Antibody swaps against PqqD

The antibody Fv covers a stretch of strands and loops on its target, coenzyme PQQ synthesis protein D (PqqD) from Streptosporangiaceae, along with an adjoining patch of helices. All structures and outcomes here come from computation, not experiment.

Target: MAWRLPAHVTFTKTDTGAVLLDNRRGRYWQTNDTAAIVLDRILRHESVESAVADLCVRYPDSAEQITADVQDMLTKLAAAKLVIA

Starting design: VH: QVQLVQSGAEVKKPGSSVKVSCKASGGSLSNNLIGWVRQAPGQGLEWVGSVLPILDKTNYARKFQGRVTITADKSSNIAYMELTSLRFEDTAVYYCARDQQESSRGMIIEGSGAFAVWGQGTTVTVSS VL: QSALTQPPSASGSPGQSVTISCTGTYNDIGKYDTVSWYQQHAGKVPKLMIFEASTRPSGVPDRFSGSKSGNTASLTVSGLQAEDEADYYCSSYDGRSNPIVFGGGTKLTVL

The two are predicted to dock like this:
Amino acid sequence: MAWRLPAHVTFTKTDTGAVLLDNRRGRYWQTNDTAAIVLDRILRHESVESAVADLCVRYPDSAEQITADVQDMLTKLAAAKLVIA
Amino acid sequence: QVQLVQSGAEVKKPGSSVKVSCKASGGSLSNNLIGWVRQAPGQGLEWVGSVLPILDKTNYARKFQGRVTITADKSSNIAYMELTSLRFEDTAVYYCARDQQESSRGMIIEGSGAFAVWGQGTTVTVSS
Amino acid sequence: QSALTQPPSASGSPGQSVTISCTGTYNDIGKYDTVSWYQQHAGKVPKLMIFEASTRPSGVPDRFSGSKSGNTASLTVSGLQAEDEADYYCSSYDGRSNPIVFGGGTKLTVL
Repeated sequence: MAWRLPAHVTFTKTDTGAVLLDNRRGRYWQTNDTAAIVLDRILRHESVESAVADLCVRYPDSAEQITADVQDMLTKLAAAKLVIA
Repeated sequence: QVQLVQSGAEVKKPGSSVKVSCKASGGSLSNNLIGWVRQAPGQGLEWVGSVLPILDKTNYARKFQGRVTITADKSSNIAYMELTSLRFEDTAVYYCARDQQESSRGMIIEGSGAFAVWGQGTTVTVSS
Repeated sequence: QSALTQPPSASGSPGQSVTISCTGTYNDIGKYDTVSWYQQHAGKVPKLMIFEASTRPSGVPDRFSGSKSGNTASLTVSGLQAEDEADYYCSSYDGRSNPIVFGGGTKLTVL
């Protein structure tokens, strides 16, 4: 099953990344460009693995950090119920 | 370290409008929720509305809808609140405030919607 | 429109604990951890003491604590000191009517 947003959460791309807005709690999460790319792809039903792999090709000196940071982000967003696997 | 400095006191007649400014220094307004909260003499705190400048998204308290406009100019780092059709009961101190954020491992910043940094307040007196 | 209900006053002696209640509904207090608490000394701007029901911002003494049970949030001030004499306001997010609401305030007196 693909990742999706709850109905009350909006995802908006910005010049510096993206914003997830939770309209029920009145809280918001801002992301950098790397996080925005991953989130946009997985919400379009691409795999986390393919999105990370493309970023690692683009930024080879940061590949281990990108992989770790993406996993941590998805864990936090899922725990906060901002994304659903 | 972030400071919010508001425009000076205003004396207005009923039926007129007031526009209060809120300038940030030591940090940007563009990434935070900016709220406007008022306090009438001897009364409690009352939320007027908020803007999230990064999305250009506003919310207004129901009692002010149609009379209030909240904006932010990201390039000048100034937020504004304009209140029209002023009444005697609009006499209050108007505060701008910037919400608390929590940092994370470089990918996500969480915005709480709770107001951590407050301007000094702008007294608006509506008098005939 | 419903507001958050606080007692108008509270009091305690130095060194004691005082708890201030803030009662709302399931949608503004019970369902989510969206409650904040503000302290306001006479003639001063409000100060954020607690957010997300129980989290203290940096610089707020740990004798201030927040909790909630059901539709009631509580601010507890332990080891009461003279400088704690102030007005205290709860606030929460209600996504249905007014997104942000405040309680009426509680005047805390230190005896």

Numbering is sequential along each chain. Binder residues carry VH or VL, and the rest belong to the target. The long VH CDR3 loop pairs backbone to backbone with Tyr28, Gln30 and Asn32 and reaches the helices, while VL meets the loop around Arg24. Each candidate is built on, and compared with, the best design so far, initially the starting design.

1. Can VH S104V + VH G113N + VL Y93N be regarded as beneficial for engaging the target? Result: No, it is predicted to be inconsequential. VH Val104 packs against Lys76, and VH Asn113 hydrogen-bonds to the Arg25 backbone, where their predecessors made only glancing contacts. VL Asn93, however, gives up the tyrosine's hydrogen bond to Asn23 and its packing along Arg24 to Gly26. Gains and losses may cancel.

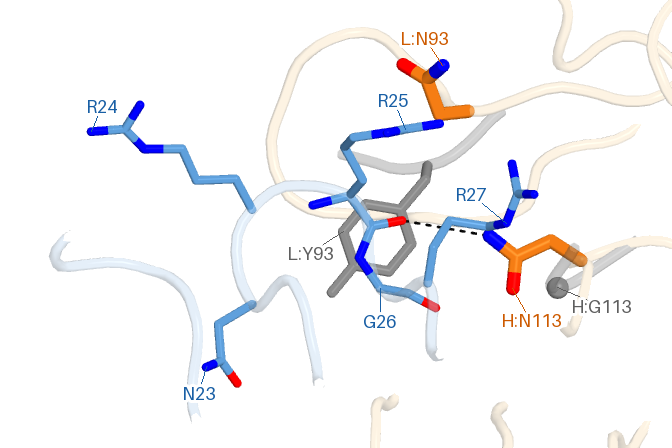
VL Y93N and VH G113N beside Asn23 to Arg27, with old side chains gray, new ones orange and target residues blue. Each close-up shows one of several predicted models, with close polar atoms joined by dashes; the text counts only contacts that most of the models share.

2. Is VH Q101R + VH S104G + VL Y32R predicted to bind more strongly? Result: No, it appears to bind more weakly. VL Tyr32 lies against Arg24 and Arg25, whereas arginine brings positive charge close to Arg25 and Arg27, a plausible source of repulsion. VH Arg101 hydrogen-bonds to Gln30 in place of Tyr28, and VH Gly104 loses a faint touch on Lys76.

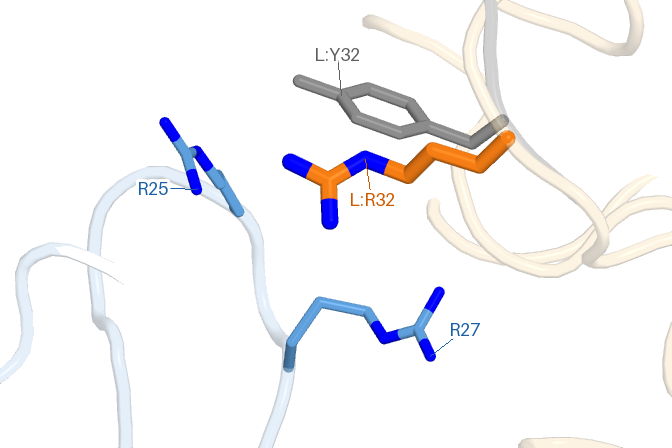
VL Y32R near Arg25 and Arg27, with the old binder laid onto the new pose.

3. Would dropping VH L52A + VH L55I + VH G106A mean missing a better binder? Result: No, predicted binding declines sharply. The variant has no reliable placement, so only the old contacts can guide us. VH Leu52 rests on Tyr28, VH Leu55 covers Thr12, Val19 and Leu21, and the VH Gly106 backbone hydrogen-bonds to Asn32. Reshaped hydrophobic packing or a less flexible loop could be responsible.

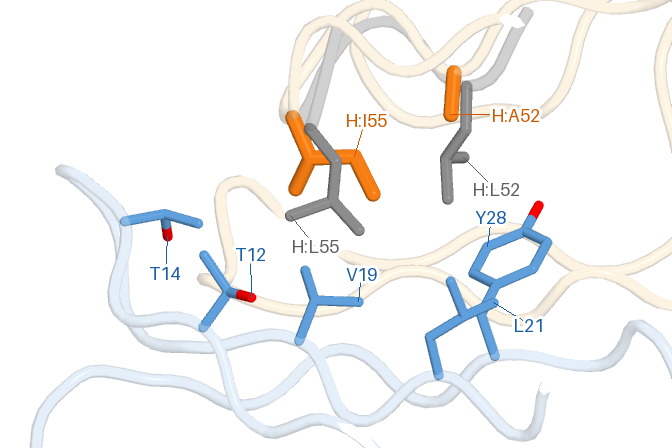
VH L55I and VH L52A near Thr12, Val19, Leu21 and Tyr28, with the variant laid onto the earlier pose.

4. Is VH D99Y + VH Q101I + VH G111E an improvement? Result: No, it is a large predicted step backward. All three original residues hydrogen-bond to Tyr28, VH Gly111 through its backbone, and those bonds vanish. VH Tyr99 and VH Glu111 pack on the ring, and the glutamate bonds to Gln30, which VH Ile101 merely brushes. Packing apparently cannot replace the polar network around Tyr28.

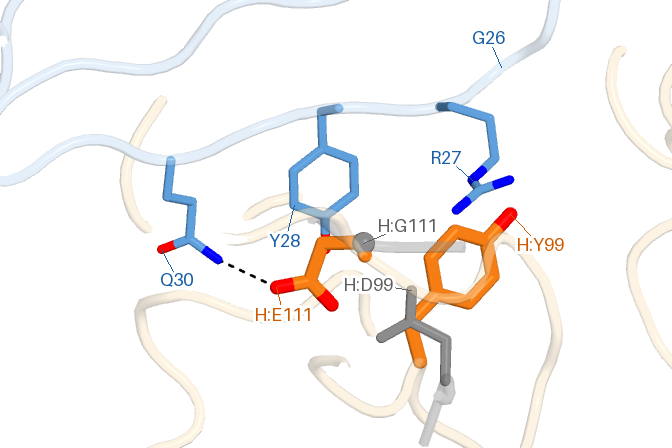
VH G111E and VH D99Y beside Gly26, Arg27, Tyr28 and Gln30.

5. Is it true that VH M107I + VH E110N + VH G111N would leave binding unaffected? Result: Yes, it is predicted to be essentially unaffected. Yet the contacts change greatly. VH Ile107 leaves the methionine's site among the helices for Trp29. VH Asn110 trades the Arg27 salt bridge for bonds to Tyr28 and Gln30, VH Asn111 only grazes Gly26, and VH Ser112 now pairs with Gly26. The loop seems to slide along the strand into a comparable arrangement.

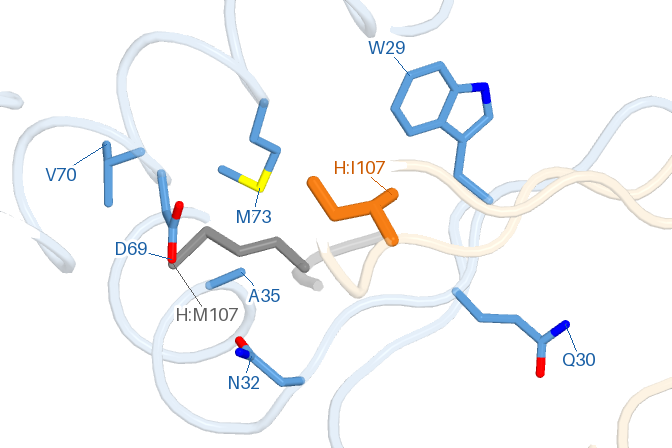
VH M107I with Trp29, Asn32, Ala35, Val70 and Met73.

6. Gain, loss or no change from VH I54S + VH L55V + VL Y93D? Result: No predicted change. VH Ser54 scarcely reaches Thr14 and Val19, where isoleucine packs. VH Val55 keeps Thr12 and Val19 but loses Leu21, and VL Asp93 retains only a light touch on Arg25. The contacts do not explain why these losses cost so little.

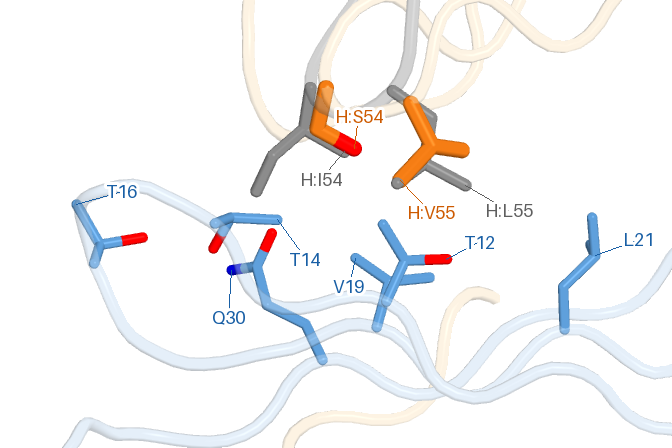
VH L55V and VH I54S against Thr12, Thr14, Val19 and Leu21.

7. Can VH L52K + VH G106K + VL Y93F be considered beneficial? Result: No, it is predicted to be strongly detrimental. VH Lys52 keeps Tyr28 and adds Val19 and Gln30, but VH Lys106 loses the backbone bond to Asn32, and VL Phe93 leaves its old partners for Arg27. The binder shifts, and VH Leu33, VH Asp99 and VH Gln101 each lose a contact with Tyr28. Since losing VL Tyr93 is tolerated elsewhere, the lysines are the likelier cause.

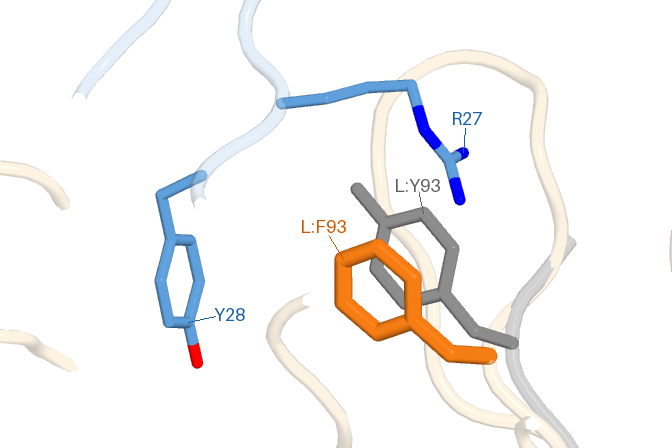
VL Y93F near Arg27 and Tyr28, with the old binder laid onto the new pose.

8. Is VH M107F + VH G111D + VH S112R predicted to bind more strongly? Result: No, it appears weaker. VH Phe107 keeps most of the methionine's contacts but loses Met73, perhaps because a rigid ring adapts less well. VH Asp111 preserves the backbone pairing and packs on Arg27 and Tyr28. VH Arg112 hardly engages Arg27, but its positive charge nearby might help explain why VH Glu110 loses its salt bridge there.

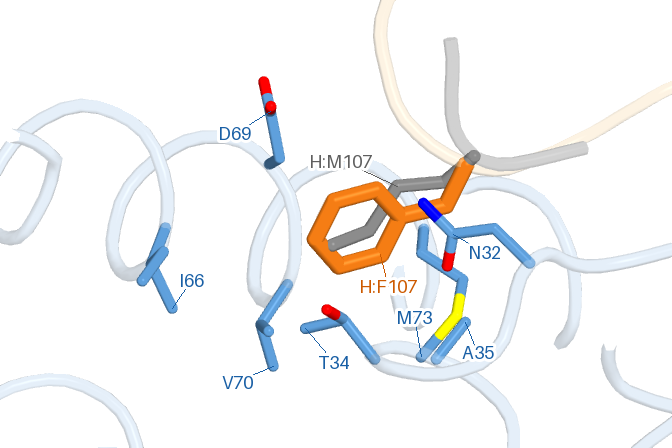
VH M107F among Asn32, Ala35, Asp69, Val70 and Met73.

9. Would leaving out VH L52P + VH R105Q + VH G106Y cost us a better binder? Result: No, expected binding falls steeply. No dependable pose emerges. Glutamine cannot form the salt bridge that VH Arg105 makes with Asp69, proline may distort the backbone by Tyr28, and tyrosine may crowd the loop near Asn32. As in candidates 3 and 7, VH Leu52 and VH Gly106 change together, so their effects cannot be separated.

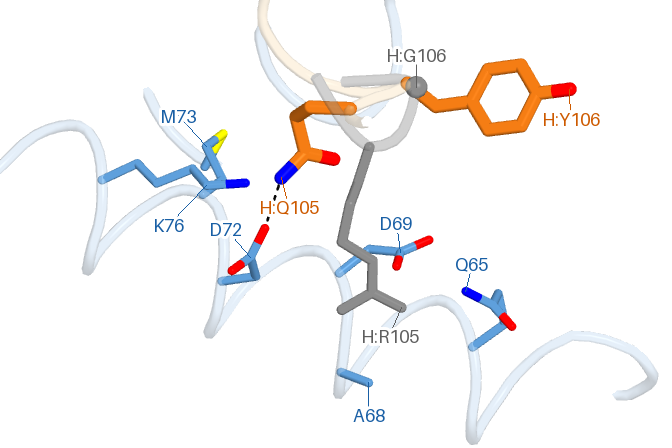
VH R105Q and VH G106Y near Asp69, Asp72, Met73 and Lys76.

10. Does VH L55F + VH D99A + VH I108P improve on the best design so far? Result: No, it is a major predicted setback. VH Phe55 extends its packing to Thr10, and VH Pro108 reaches beyond Met73 to Lys76 and Leu77. But VH Ala99 cannot hydrogen-bond to Tyr28, the binder moves, and VH Met107 loses its backbone pairing with Asn32. The lost hydrogen bonds may outweigh the added packing.

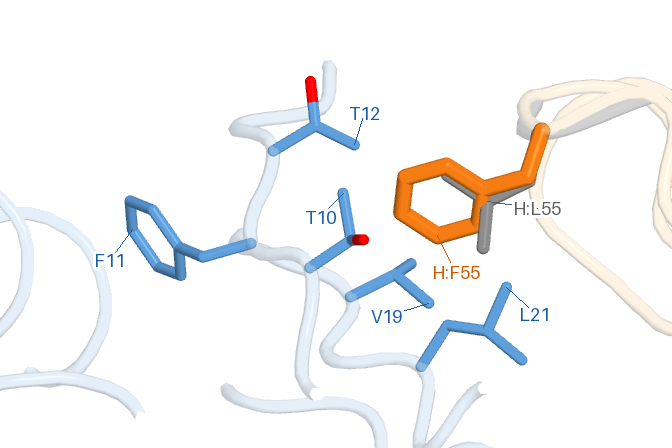
VH L55F near Thr10, Thr12, Val19 and Leu21, with the old binder laid onto the new pose.

11. Is it true that VL Y32Q + VL E52D + VL G95L would leave binding unaffected? Result: Yes, the prediction is essentially unchanged. VL Gln32 largely gives up the tyrosine's packing on Arg24 and Arg25, while VL Leu95 settles against Asn23 and Arg24, which glycine only skims. VL Asp52 keeps the salt bridge to Arg27. Preserved charge and redistributed packing probably account for the tie.

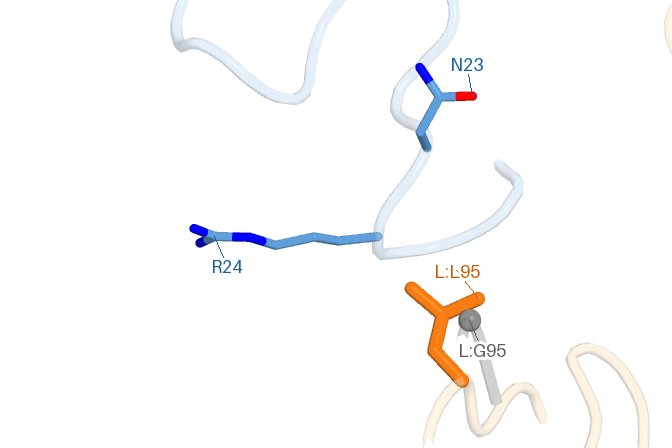
VL G95L beside Asn23 and Arg24.

12. Gain, loss or no change from VH I108L + VH G111N + VL G95S? Result: A predicted gain, and this becomes the best design so far. VH Leu108 spreads from Met73 onto Lys76 and Leu77, a surface suited to a greasy side chain. VH Asn111 keeps the backbone pairing, packs on Tyr28 and adds hydrogen bonds to Tyr28 and Gln30, although VH Gln101 loses its own to Tyr28. VL Ser95 remains marginal. The VH swaps probably drive the gain, but neither is tested alone.

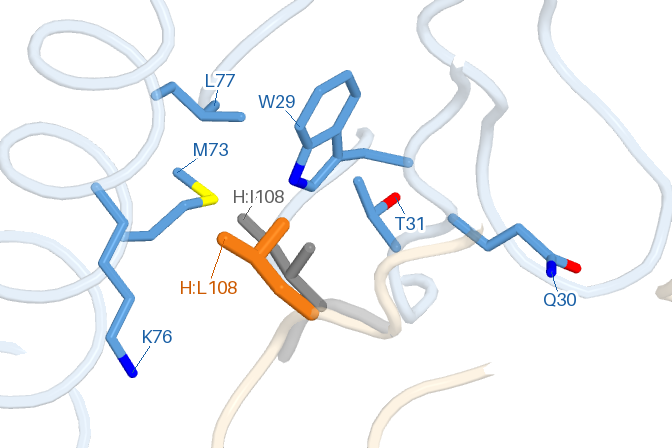
VH I108L beside Thr31, Met73, Lys76 and Leu77.

13. Can VH S30R + VH M107L + VH E110N be regarded as beneficial? Result: No, it is predicted to be detrimental. VH Arg30 finds a salt bridge with Asp15 where serine has no steady partner. However, VH Leu107 loses Asn32, including the backbone pairing, and Thr34, while VH Asn110 reduces the Arg27 salt bridge to a hydrogen bond. Unlike in candidate 5, no new strand pairing appears, which may explain the decline.

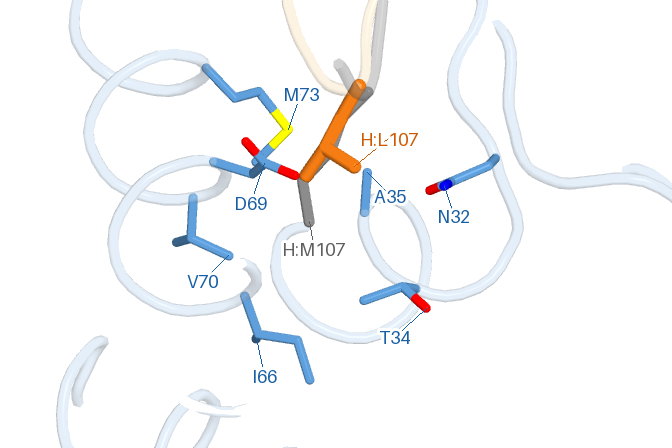
VH M107L among Asn32, Thr34, Ala35, Val70 and Met73.

14. Is VH L52I + VH R105G + VL N98E predicted to bind more strongly? Result: Yes, it appears stronger, and it becomes the best design so far. VH Ile52 packs on Tyr28 as leucine does. VH Arg105 has no steady contact by this stage, and glycine only brushes Asp72 and Lys76. Neither the old nor the new residue at VL 98 holds the target, and VH Asp99 loses its packing on Tyr28. These contacts leave the gain unexplained.

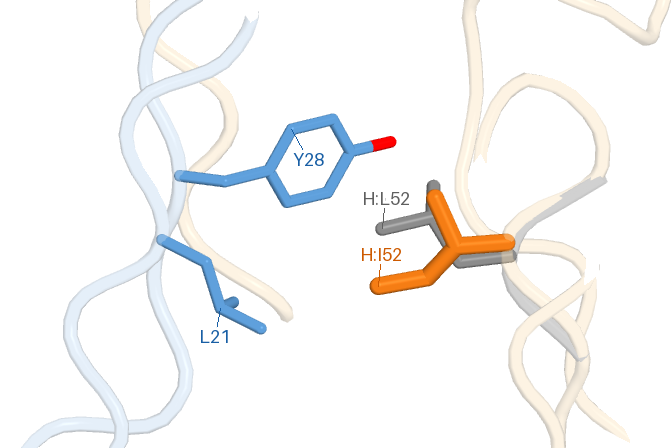
VH L52I beside Leu21 and Tyr28.

15. Would dropping VH I52V + VH I54Y + VH L108G mean missing a better binder? Result: No, predicted binding drops heavily. The variant cannot be placed with confidence. Glycine removes the side chain that covers Thr31, Met73 and Leu77, valine offers Tyr28 less surface, and tyrosine adds bulk by Thr14. Any of these could contribute.

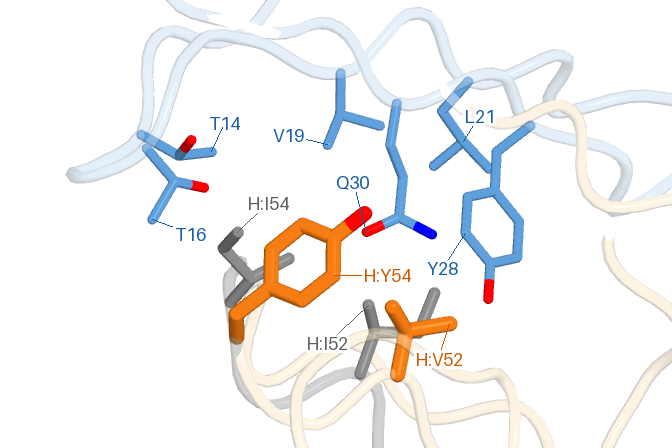
VH I54Y and VH I52V near Thr14, Val19, Leu21 and Tyr28.

The best design overall is candidate 14, predicted to bind far better than the start. It carries VH L52I + VH R105G + VH I108L + VH G111N + VL G95S + VL N98E.

Final design: VH: QVQLVQSGAEVKKPGSSVKVSCKASGGSLSNNLIGWVRQAPGQGLEWVGSVIPILDKTNYARKFQGRVTITADKSSNIAYMELTSLRFEDTAVYYCARDQQESSGGMLIENSGAFAVWGQGTTVTVSS VL: QSALTQPPSASGSPGQSVTISCTGTYNDIGKYDTVSWYQQHAGKVPKLMIFEASTRPSGVPDRFSGSKSGNTASLTVSGLQAEDEADYYCSSYDSRSEPIVFGGGTKLTVL

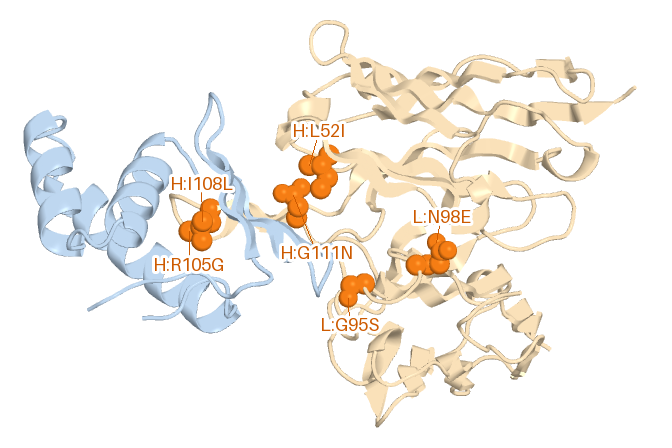
The whole final complex, with the target pale blue, the binder pale orange and side chains that differ from the start as orange spheres.

What does this target want? The predictions favor a VH CDR3 whose backbone pairs with the target from Tyr28 to Asn32 at VH 107, 109 and 111. Around Tyr28 they favor hydrogen-bonding side chains, VH Asp99 and VH Asn111, alongside aliphatic packing from VH Leu33 and VH Ile52. The helices suit flexible VH Met107 and hydrophobic VH Leu108, and Arg27 suits acidic partners at VH 110 and VL 52. VH 54 and 55 and VL 93 seem more tolerant of smaller residues.

Because swaps always come in groups, the cautions are inferences. The predictions argue against adding positive charge near Arg25 and Arg27, replacing VH Asp99 or VH Gly106, putting small, charged or proline residues at VH 52, and removing the side chain at VH 108. Extra packing does not appear to pay when the hydrogen bonds along the strand are lost.